Mutating a minibinder against PilT

The target was the bacterial twitching motility protein PilT.

Target sequence: MNIIDSSGWLEYFADGPHAPFFADAITKSNPDDIIVPTIIIYEVFKKILDEKNEDIALQVIAQLKRFHVVPFDEDIALAAAKISESYKIPMADSIIYATAKKYDAWIWTKDDDFKNLPKVKYCDTK

Starting binder sequence: MLYEVTLTKEEKERFKRALEILKEEGDPLPEIKEEGDLIGVDFEEPPKSPRAWVRFFIVLAKRQ

In silico complex, binder last:
């Protein structure tokens, strides 16, 4: 199972230099094995809304909704709070990591905050 | 699904890139017919590639 974080989705849709890295996770997996936490929907929608327009942002979200969307529920919230306290990482990253642990998923990311955590496929952009 | 559109030079470049993405991500290419400035595009099924689909939306769905 795979979680692509917001940095990965944005790279993929923008056709950035590292889009092929994230395309491997996206196109070579069954749709049900791609986990999309709702915090990532928030971050991706907000970013595209700010940089493009709502029509494009909604089309991107429609594509994300073809995968396994996982809400930020109480179970994940409590786990994320403990992770944030233990690892000293931001709230959004702790929610993503808590969701990844719940589904035994790999995290695909460009974000340095994840790179030293277990089960992370880190894309080094430097 | 059949689209009939007239594309600007910039839109043609975006369309060509979207076709390349289909190929890269293992989707079948649509049938394309050009008659002057008019381009006919026929998909048998919607693209499975998330980013290819969005790029086709930008080019094919926004008509004026």
């Amino acid at each position: 199972m795979n979680i692509i974080d917001s940095s990965g989705w944005l790279e993929y849709f923008a056709d950035g230099p590292h889009a092929p890295f994230f395309a491997d996770a996206i196109t070579k997996s069954n749709p049900d094995d791609i986990i999309v936490p709702t915090i990532i929907i928030y971050e991706v929608f907000k970013k595209i809304l700010d940089e493009k327009n709502e029509d494009i942002a909604l089309q991107v979200i429609a594509q994300l909704k073809r995968f396994h969307v996982v809400p930020f529920d109480e179970d994940i919230a409590l786990a994320a709070a403990k992770i944030s306290e233990s690892y000293k990482i931001p709230m959004a990253d702790s929610i993503i990591y808590a969701t990844a642990k719940k589904y035994d998923a790999w995290i695909w990311t460009k974000d340095d905050d994840f790179k030293n955590l277990p089960k992370v496929k880190y894309c080094d952009t430097k | 699904m059949l689209y009939e559109v007239t594309l600007t030079k910039e839109e043609k470049e975006r369309f060509k890139r979207a076709l390349e993405i289909l190929k890269e991500e293992g989707d079948p290419l649509p049938e394309i017919k050009e008659e002057g400035d008019l381009i006919g595009v026929d998909f048998e099924e919607p693209p499975k590639s998330p980013r290819a689909w969005v790029r086709f939306f930008i080019v094919l769905a926004k008509r004026q």

All structures were computed, and every change in binding is a prediction model's assessment of the interface, not a measurement.

Round 1 made the mutations I21V and E25D in the binder's first helix. I21 only grazed target D15, while E25 hydrogen-bonded to target Y12 and lay against target Y12 and T27. The variant was expected to be a much weaker binder than the starting design, which remained the running best. It could not be placed reliably on the target. Aspartate is one carbon shorter than glutamate and may have fallen short of the tyrosine.

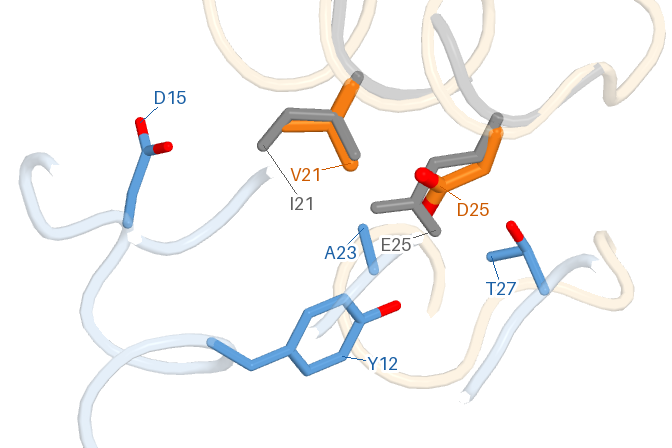
I21V and E25D overlaid on the earlier pose near target Y12, D15 and T27, with old side chains gray, new ones orange and target residues blue. These views use one predicted model apiece and draw its polar contacts as dashes; the text counts only contacts that most of the models share.

Round 2 combined D42E, in the binder's third strand, with F57Y, in its second helix. D42 had no lasting target contact, and F57 rested on target Q59. The predicted effect was positive, and both mutations were kept. Y57 still touched target Q59 and also met target D55, forming a hydrogen bond, while binder R55 gained contact with target D15. The added hydroxyl, a good donor for a carboxylate, was the likelier cause, though it was not tested alone.

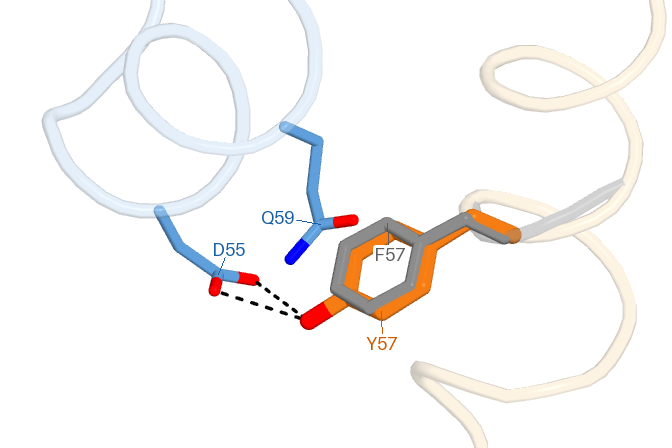
F57Y with target D55 and Q59.

Round 3 tried K48W in a binder loop and R51M in the second helix. K48 made a backbone hydrogen bond to target R66. R51 made one to target Y12, packed against target Y12 and F13, and formed a salt bridge with target D15. The pair was computed to be strongly unfavorable and was dropped. No dependable binding mode emerged. Methionine cannot form the salt bridge, which may have mattered, as may the bulky tryptophan.

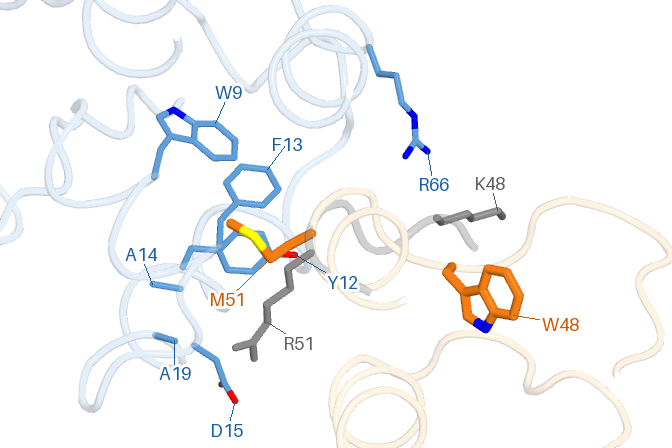
K48W and R51M overlaid on the earlier pose near target Y12, F13, D15 and R66.

Round 4 paired P50F with R51V. Binder P50, next to the salt-bridging R51, nestled among target Y12, F13, I26, Q63 and F67. These mutations were expected to reduce affinity sharply, so the running best stood. The complex was too uncertain to read. Phenylalanine may have been too large for the proline's mostly hydrophobic pocket, and valine lacks arginine's reach and charge.

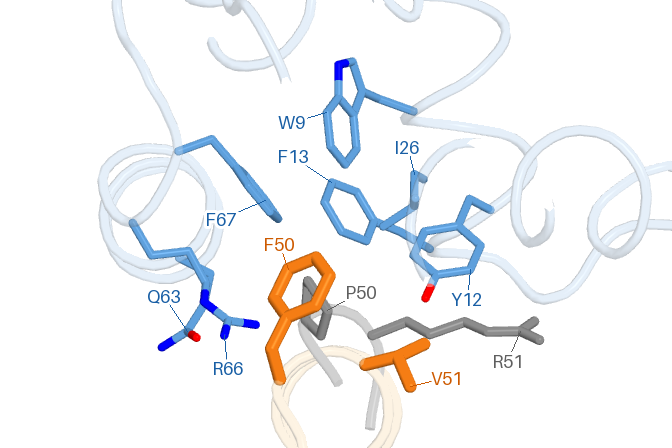
P50F and R51V with target Y12, F13, I26, Q63 and F67.

Round 5 introduced R51W and V54S. Binder V54 lay against target F13, Q59 and V60, sharing that phenylalanine with binder R51. The predicted effect was strongly negative, and neither mutation was retained. The model found no convincing arrangement, perhaps because a small polar serine covers hydrophobic surface poorly and tryptophan offers no charge to target D15.

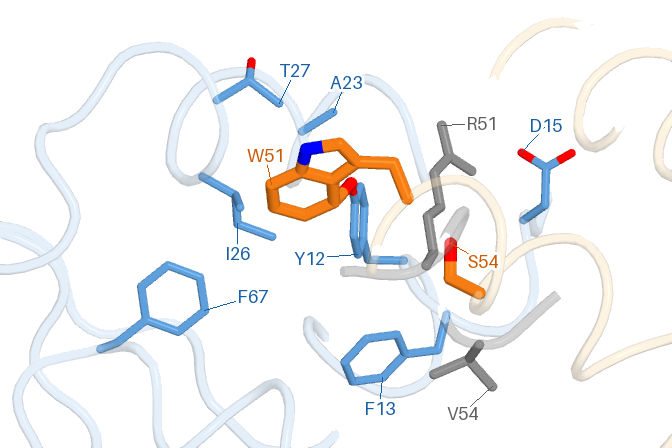
R51W and V54S with target Y12, F13 and D15.

Round 6 applied P50L and R51M to the two binder neighbors that covered target Y12 and F13. The result was expected to be a far weaker binder and was discarded. Its position on the target was unresolved. Hydrophobic character alone seemed insufficient here, and proline's rigid shape, arginine's charge or both may have been needed.

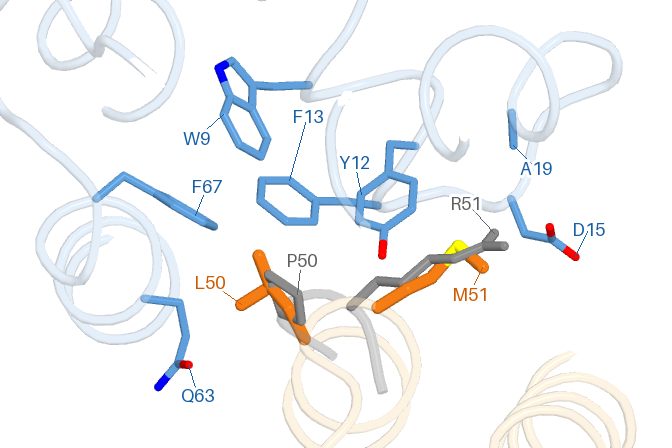
P50L and R51M with target Y12, F13, D15 and F67.

Round 7 combined E25D, at the binder's contact with target Y12 and T27, with K62Q in the second helix, where the lysine just brushed target N53. The pair was computed to be unfavorable and was not kept. D25 retained target T27 but lost target Y12, and binder V54 lost target Q59. Q62 gained a hydrogen bond to target D55, which apparently did not make up for those losses.

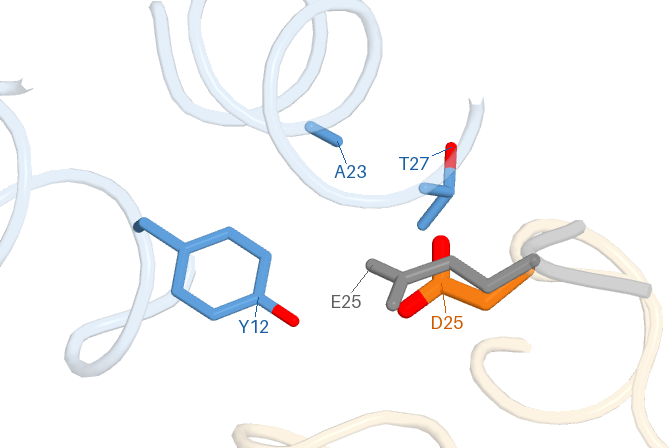
E25D with target Y12, A23 and T27.

Round 8 made L2R in the binder's first strand and R55M in its second helix. L2 had no stable target contact, whereas R55 hydrogen-bonded to the backbone of target F13 and A14 and touched target D15. The mutations were expected to enhance affinity, and both joined the running best. Neither new residue held a steady contact with the target, so the contacts did not explain the gain.

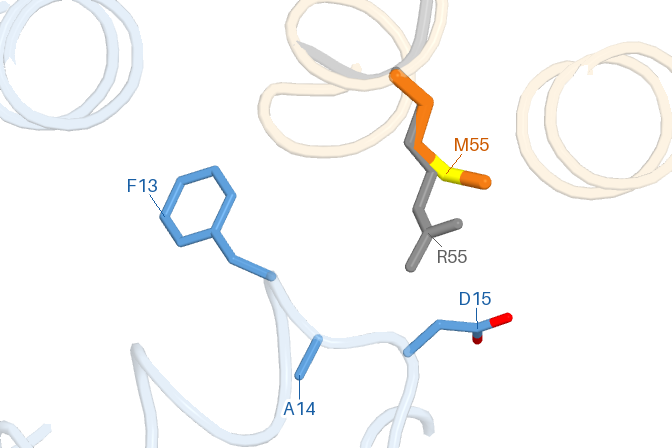
R55M with target F13, A14 and D15.

Round 9 tested I21S and V54A, shrinking the binder side chain that skimmed target D15 and the one that met target F13, Q59 and V60. A large negative effect was predicted, and the variant was set aside. It had no trustworthy placement. Like serine earlier, alanine may have been too small to fill the valine's space, although losing I21 could also have contributed.

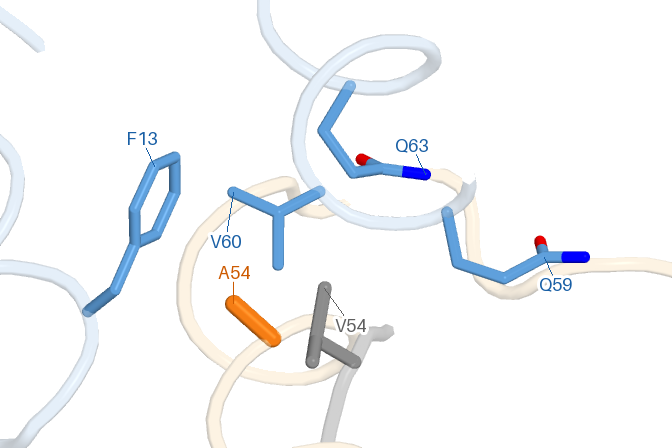
V54A with target F13, Q59, V60 and Q63.

Round 10 brought in I21M and R51F. Both original binder residues reached target D15, I21 marginally and R51 through its salt bridge. The combination was computed to be highly unfavorable, leaving the running best unchanged. No reliable contacts could be assigned. An aromatic ring might suit target Y12 and F13, but it could not replace the charge pairing.

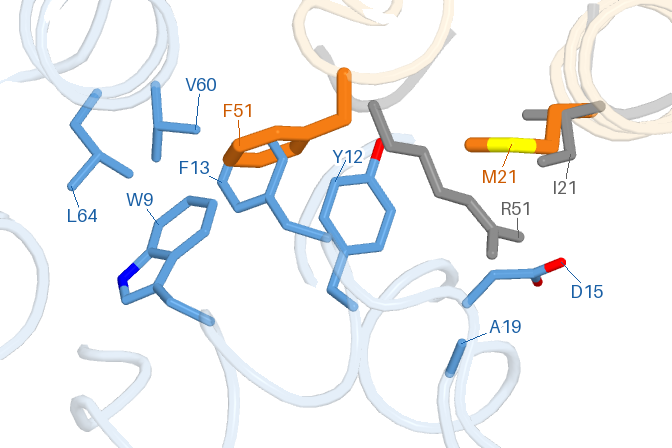
I21M and R51F overlaid on the earlier pose near target Y12, F13 and D15.

Round 11 joined E25D with K48G, altering binder residues that hydrogen-bonded to target Y12 and R66, respectively. This was expected to reduce affinity greatly, and both were dropped. The model did not settle on a bound structure. The loss exceeded that of round 7, which also carried E25D, so glycine may have added damage by loosening the loop.

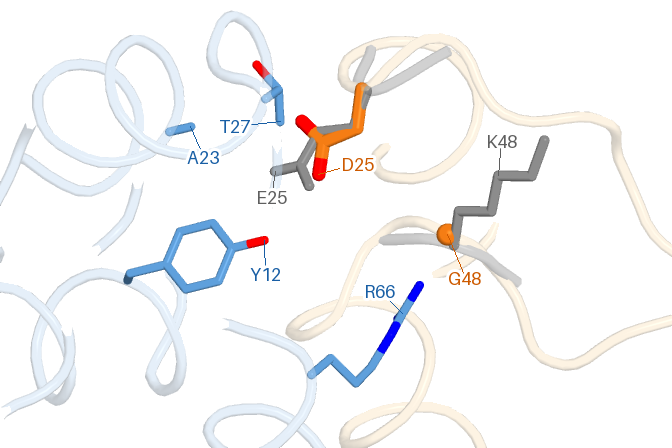
E25D and K48G with target Y12, T27 and R66.

Round 12 made R14E in the binder's first helix and W53N in its second. R14 had no persistent target contact, and W53 leaned on target Q63. The variant was expected to be a stronger binder and became the running best. Binder N53 kept the contact with target Q63 and added a hydrogen bond to it, while E14 found no steady partner. An amide plausibly suited the glutamine better than a large ring did, though a contribution from R14E could not be excluded.

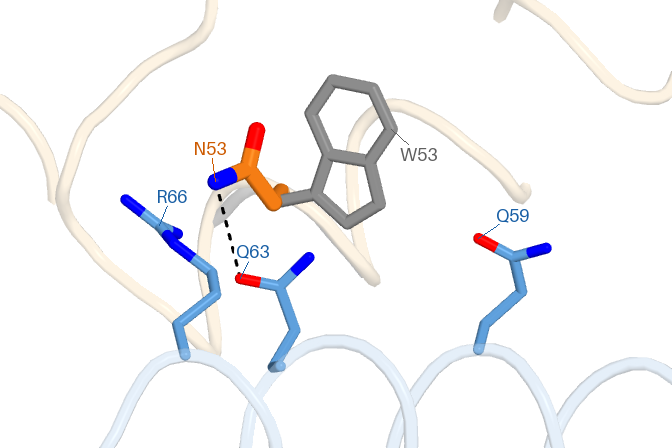
W53N with target Q59, Q63 and R66.

Round 13 tried N53D and Y57F, at binder residues that hydrogen-bonded to target Q63 and D55, respectively. The predicted effect was negative, so N53 and Y57 stayed. D53 preserved the bond and packing with target Q63, but F57 touched only target Q59. Losing the hydroxyl's bond to target D55 was the likelier cause, in line with round 2, although the new negative charge may also have counted.

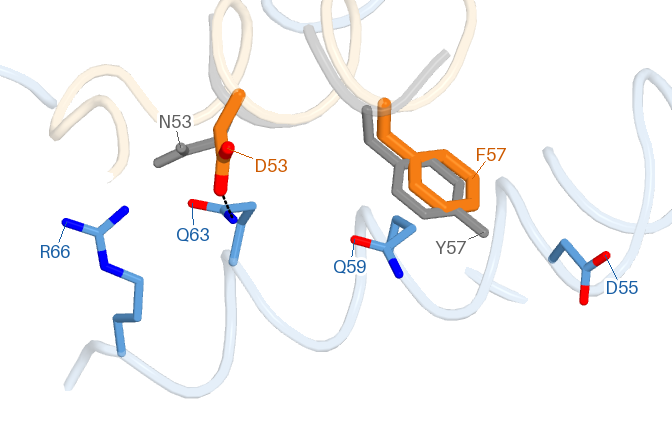
N53D and Y57F with target D55, Q59 and Q63.

Round 14 combined I21R, at the binder's glancing contact with target D15, with P50I, in the pocket lined by target Y12, F13, I26, Q63 and F67. The pair was computed to be very unfavorable and was not carried forward. R21 formed a salt bridge with target D15, and I50 picked up target W9 and R66 while losing target I26. Binder R51 lost its backbone bond to target Y12 and its contact with target F13, and binder V54 lost target Q59. The larger residue at position 50 probably unseated the helix, outweighing the new salt bridge.

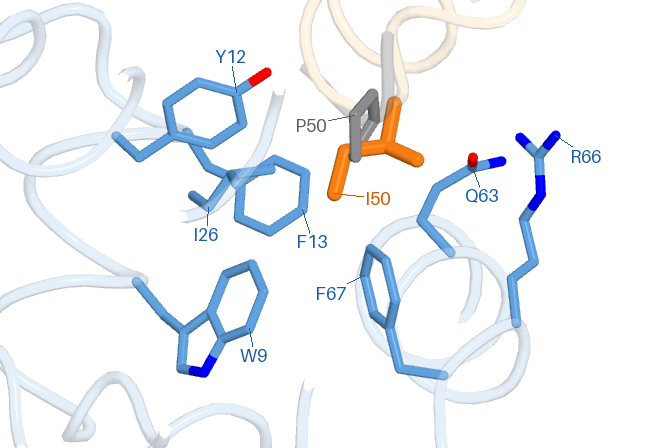
P50I with target W9, Y12, F13, I26, R66 and F67.

Round 15 tested R51V and Y57R. Binder R51 engaged target Y12, F13 and D15, and binder Y57 engaged target D55 and Q59. The variant was expected to be a much weaker binder and was rejected. Its docking was uncertain. Arginine at position 57 could in principle pair with target D55, but any such benefit seemed too small to offset replacing two well-connected residues.

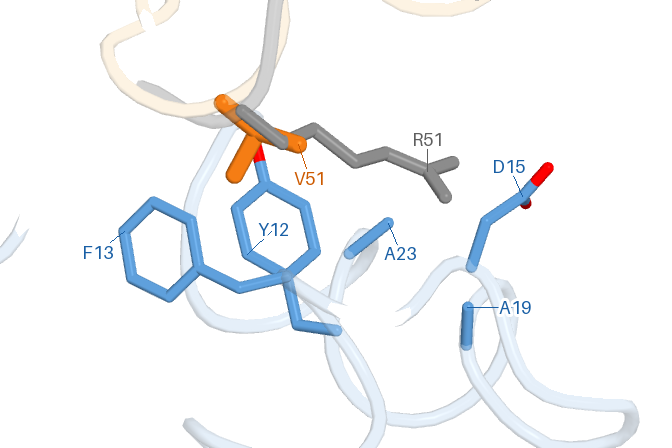
R51V overlaid on the earlier pose near target Y12, F13 and D15.

Round 16 introduced E25R and I58V. Binder E25 met target Y12 and T27, and I58, in the second helix, sat against target I56. The predicted effect was severely negative, and neither mutation was adopted. No credible complex was obtained. Arginine's side chain cannot accept a hydrogen bond from tyrosine as glutamate's can, and the shorter valine may have weakened the hydrophobic contact.

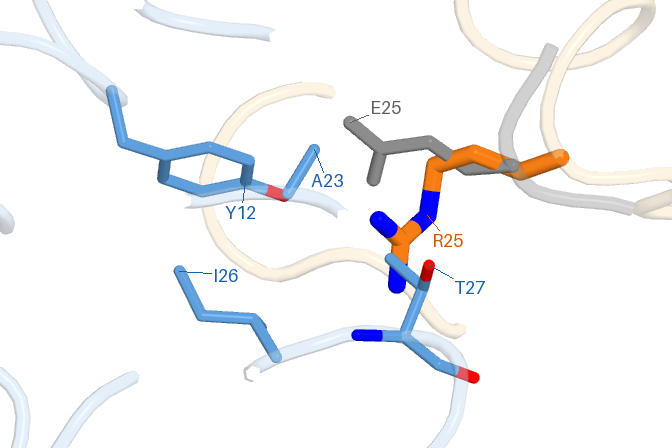
E25R overlaid on the earlier pose near target Y12, I26 and T27.

Round 17 paired E25T, at the same contact with target Y12 and T27, with V54L, where the binder's valine touched target F13, Q59 and V60. The mutations were expected to reduce affinity substantially and were not kept. T25 lost target Y12 and scarcely reached target T27, while L54 held target F13 and V60 but not Q59. Binder R51 gained packing with target D15 but lost target F13, and binder N53 lost its hydrogen bond to target Q63. Threonine was probably too short, and leucine may have nudged the helix aside.

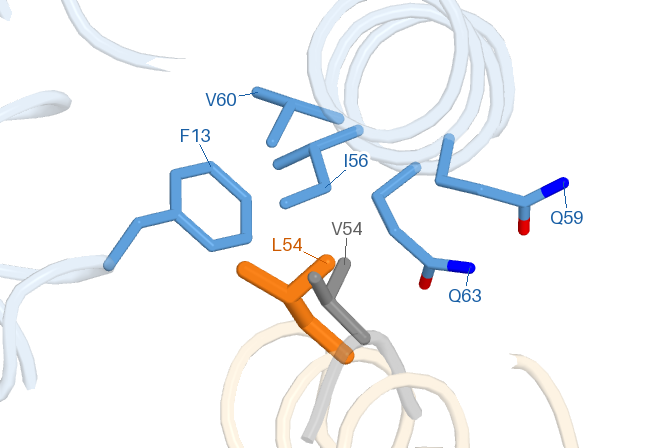
V54L with target F13, Q59, V60 and Q63.

The best design overall came from round 12 and carried L2R, R14E, D42E, W53N, R55M and F57Y. It was expected to be a much stronger binder than the start. Its interface was modelled with confidence and included salt bridges from binder R17 to target D15 and from binder K62 to target D55.

Final binder sequence: MRYEVTLTKEEKEEFKRALEILKEEGDPLPEIKEEGDLIGVEFEEPPKSPRANVMFYIVLAKRQ

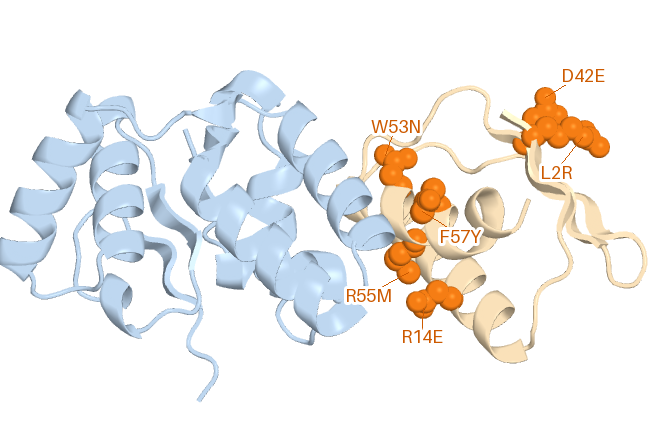
The final complex, with the target pale blue, the binder pale orange and side chains that differ from the start as orange spheres.

The predictions favored a binder helix fitted closely against target Y12 and F13. That meant a compact proline at binder position 50, an arginine at 51 to pair with target D15, and a valine-sized hydrophobic residue at 54. Support came from a glutamate at binder position 25, long enough to reach target Y12, from binder K48 beside target R66, and from binder I58 against target I56. Around this core, the predictions preferred neutral hydrogen-bonding side chains, with asparagine at binder position 53 for target Q63 and tyrosine at 57 for target D55.

The predictions argued against enlarging binder P50, removing the charge of R51, resizing V54, and shortening E25 or reversing its charge. Variants that replaced binder I21, K48 or I58 also fared poorly, but always alongside one of those changes. Because every mutation came in a pair, the preference at any single position remained an inference.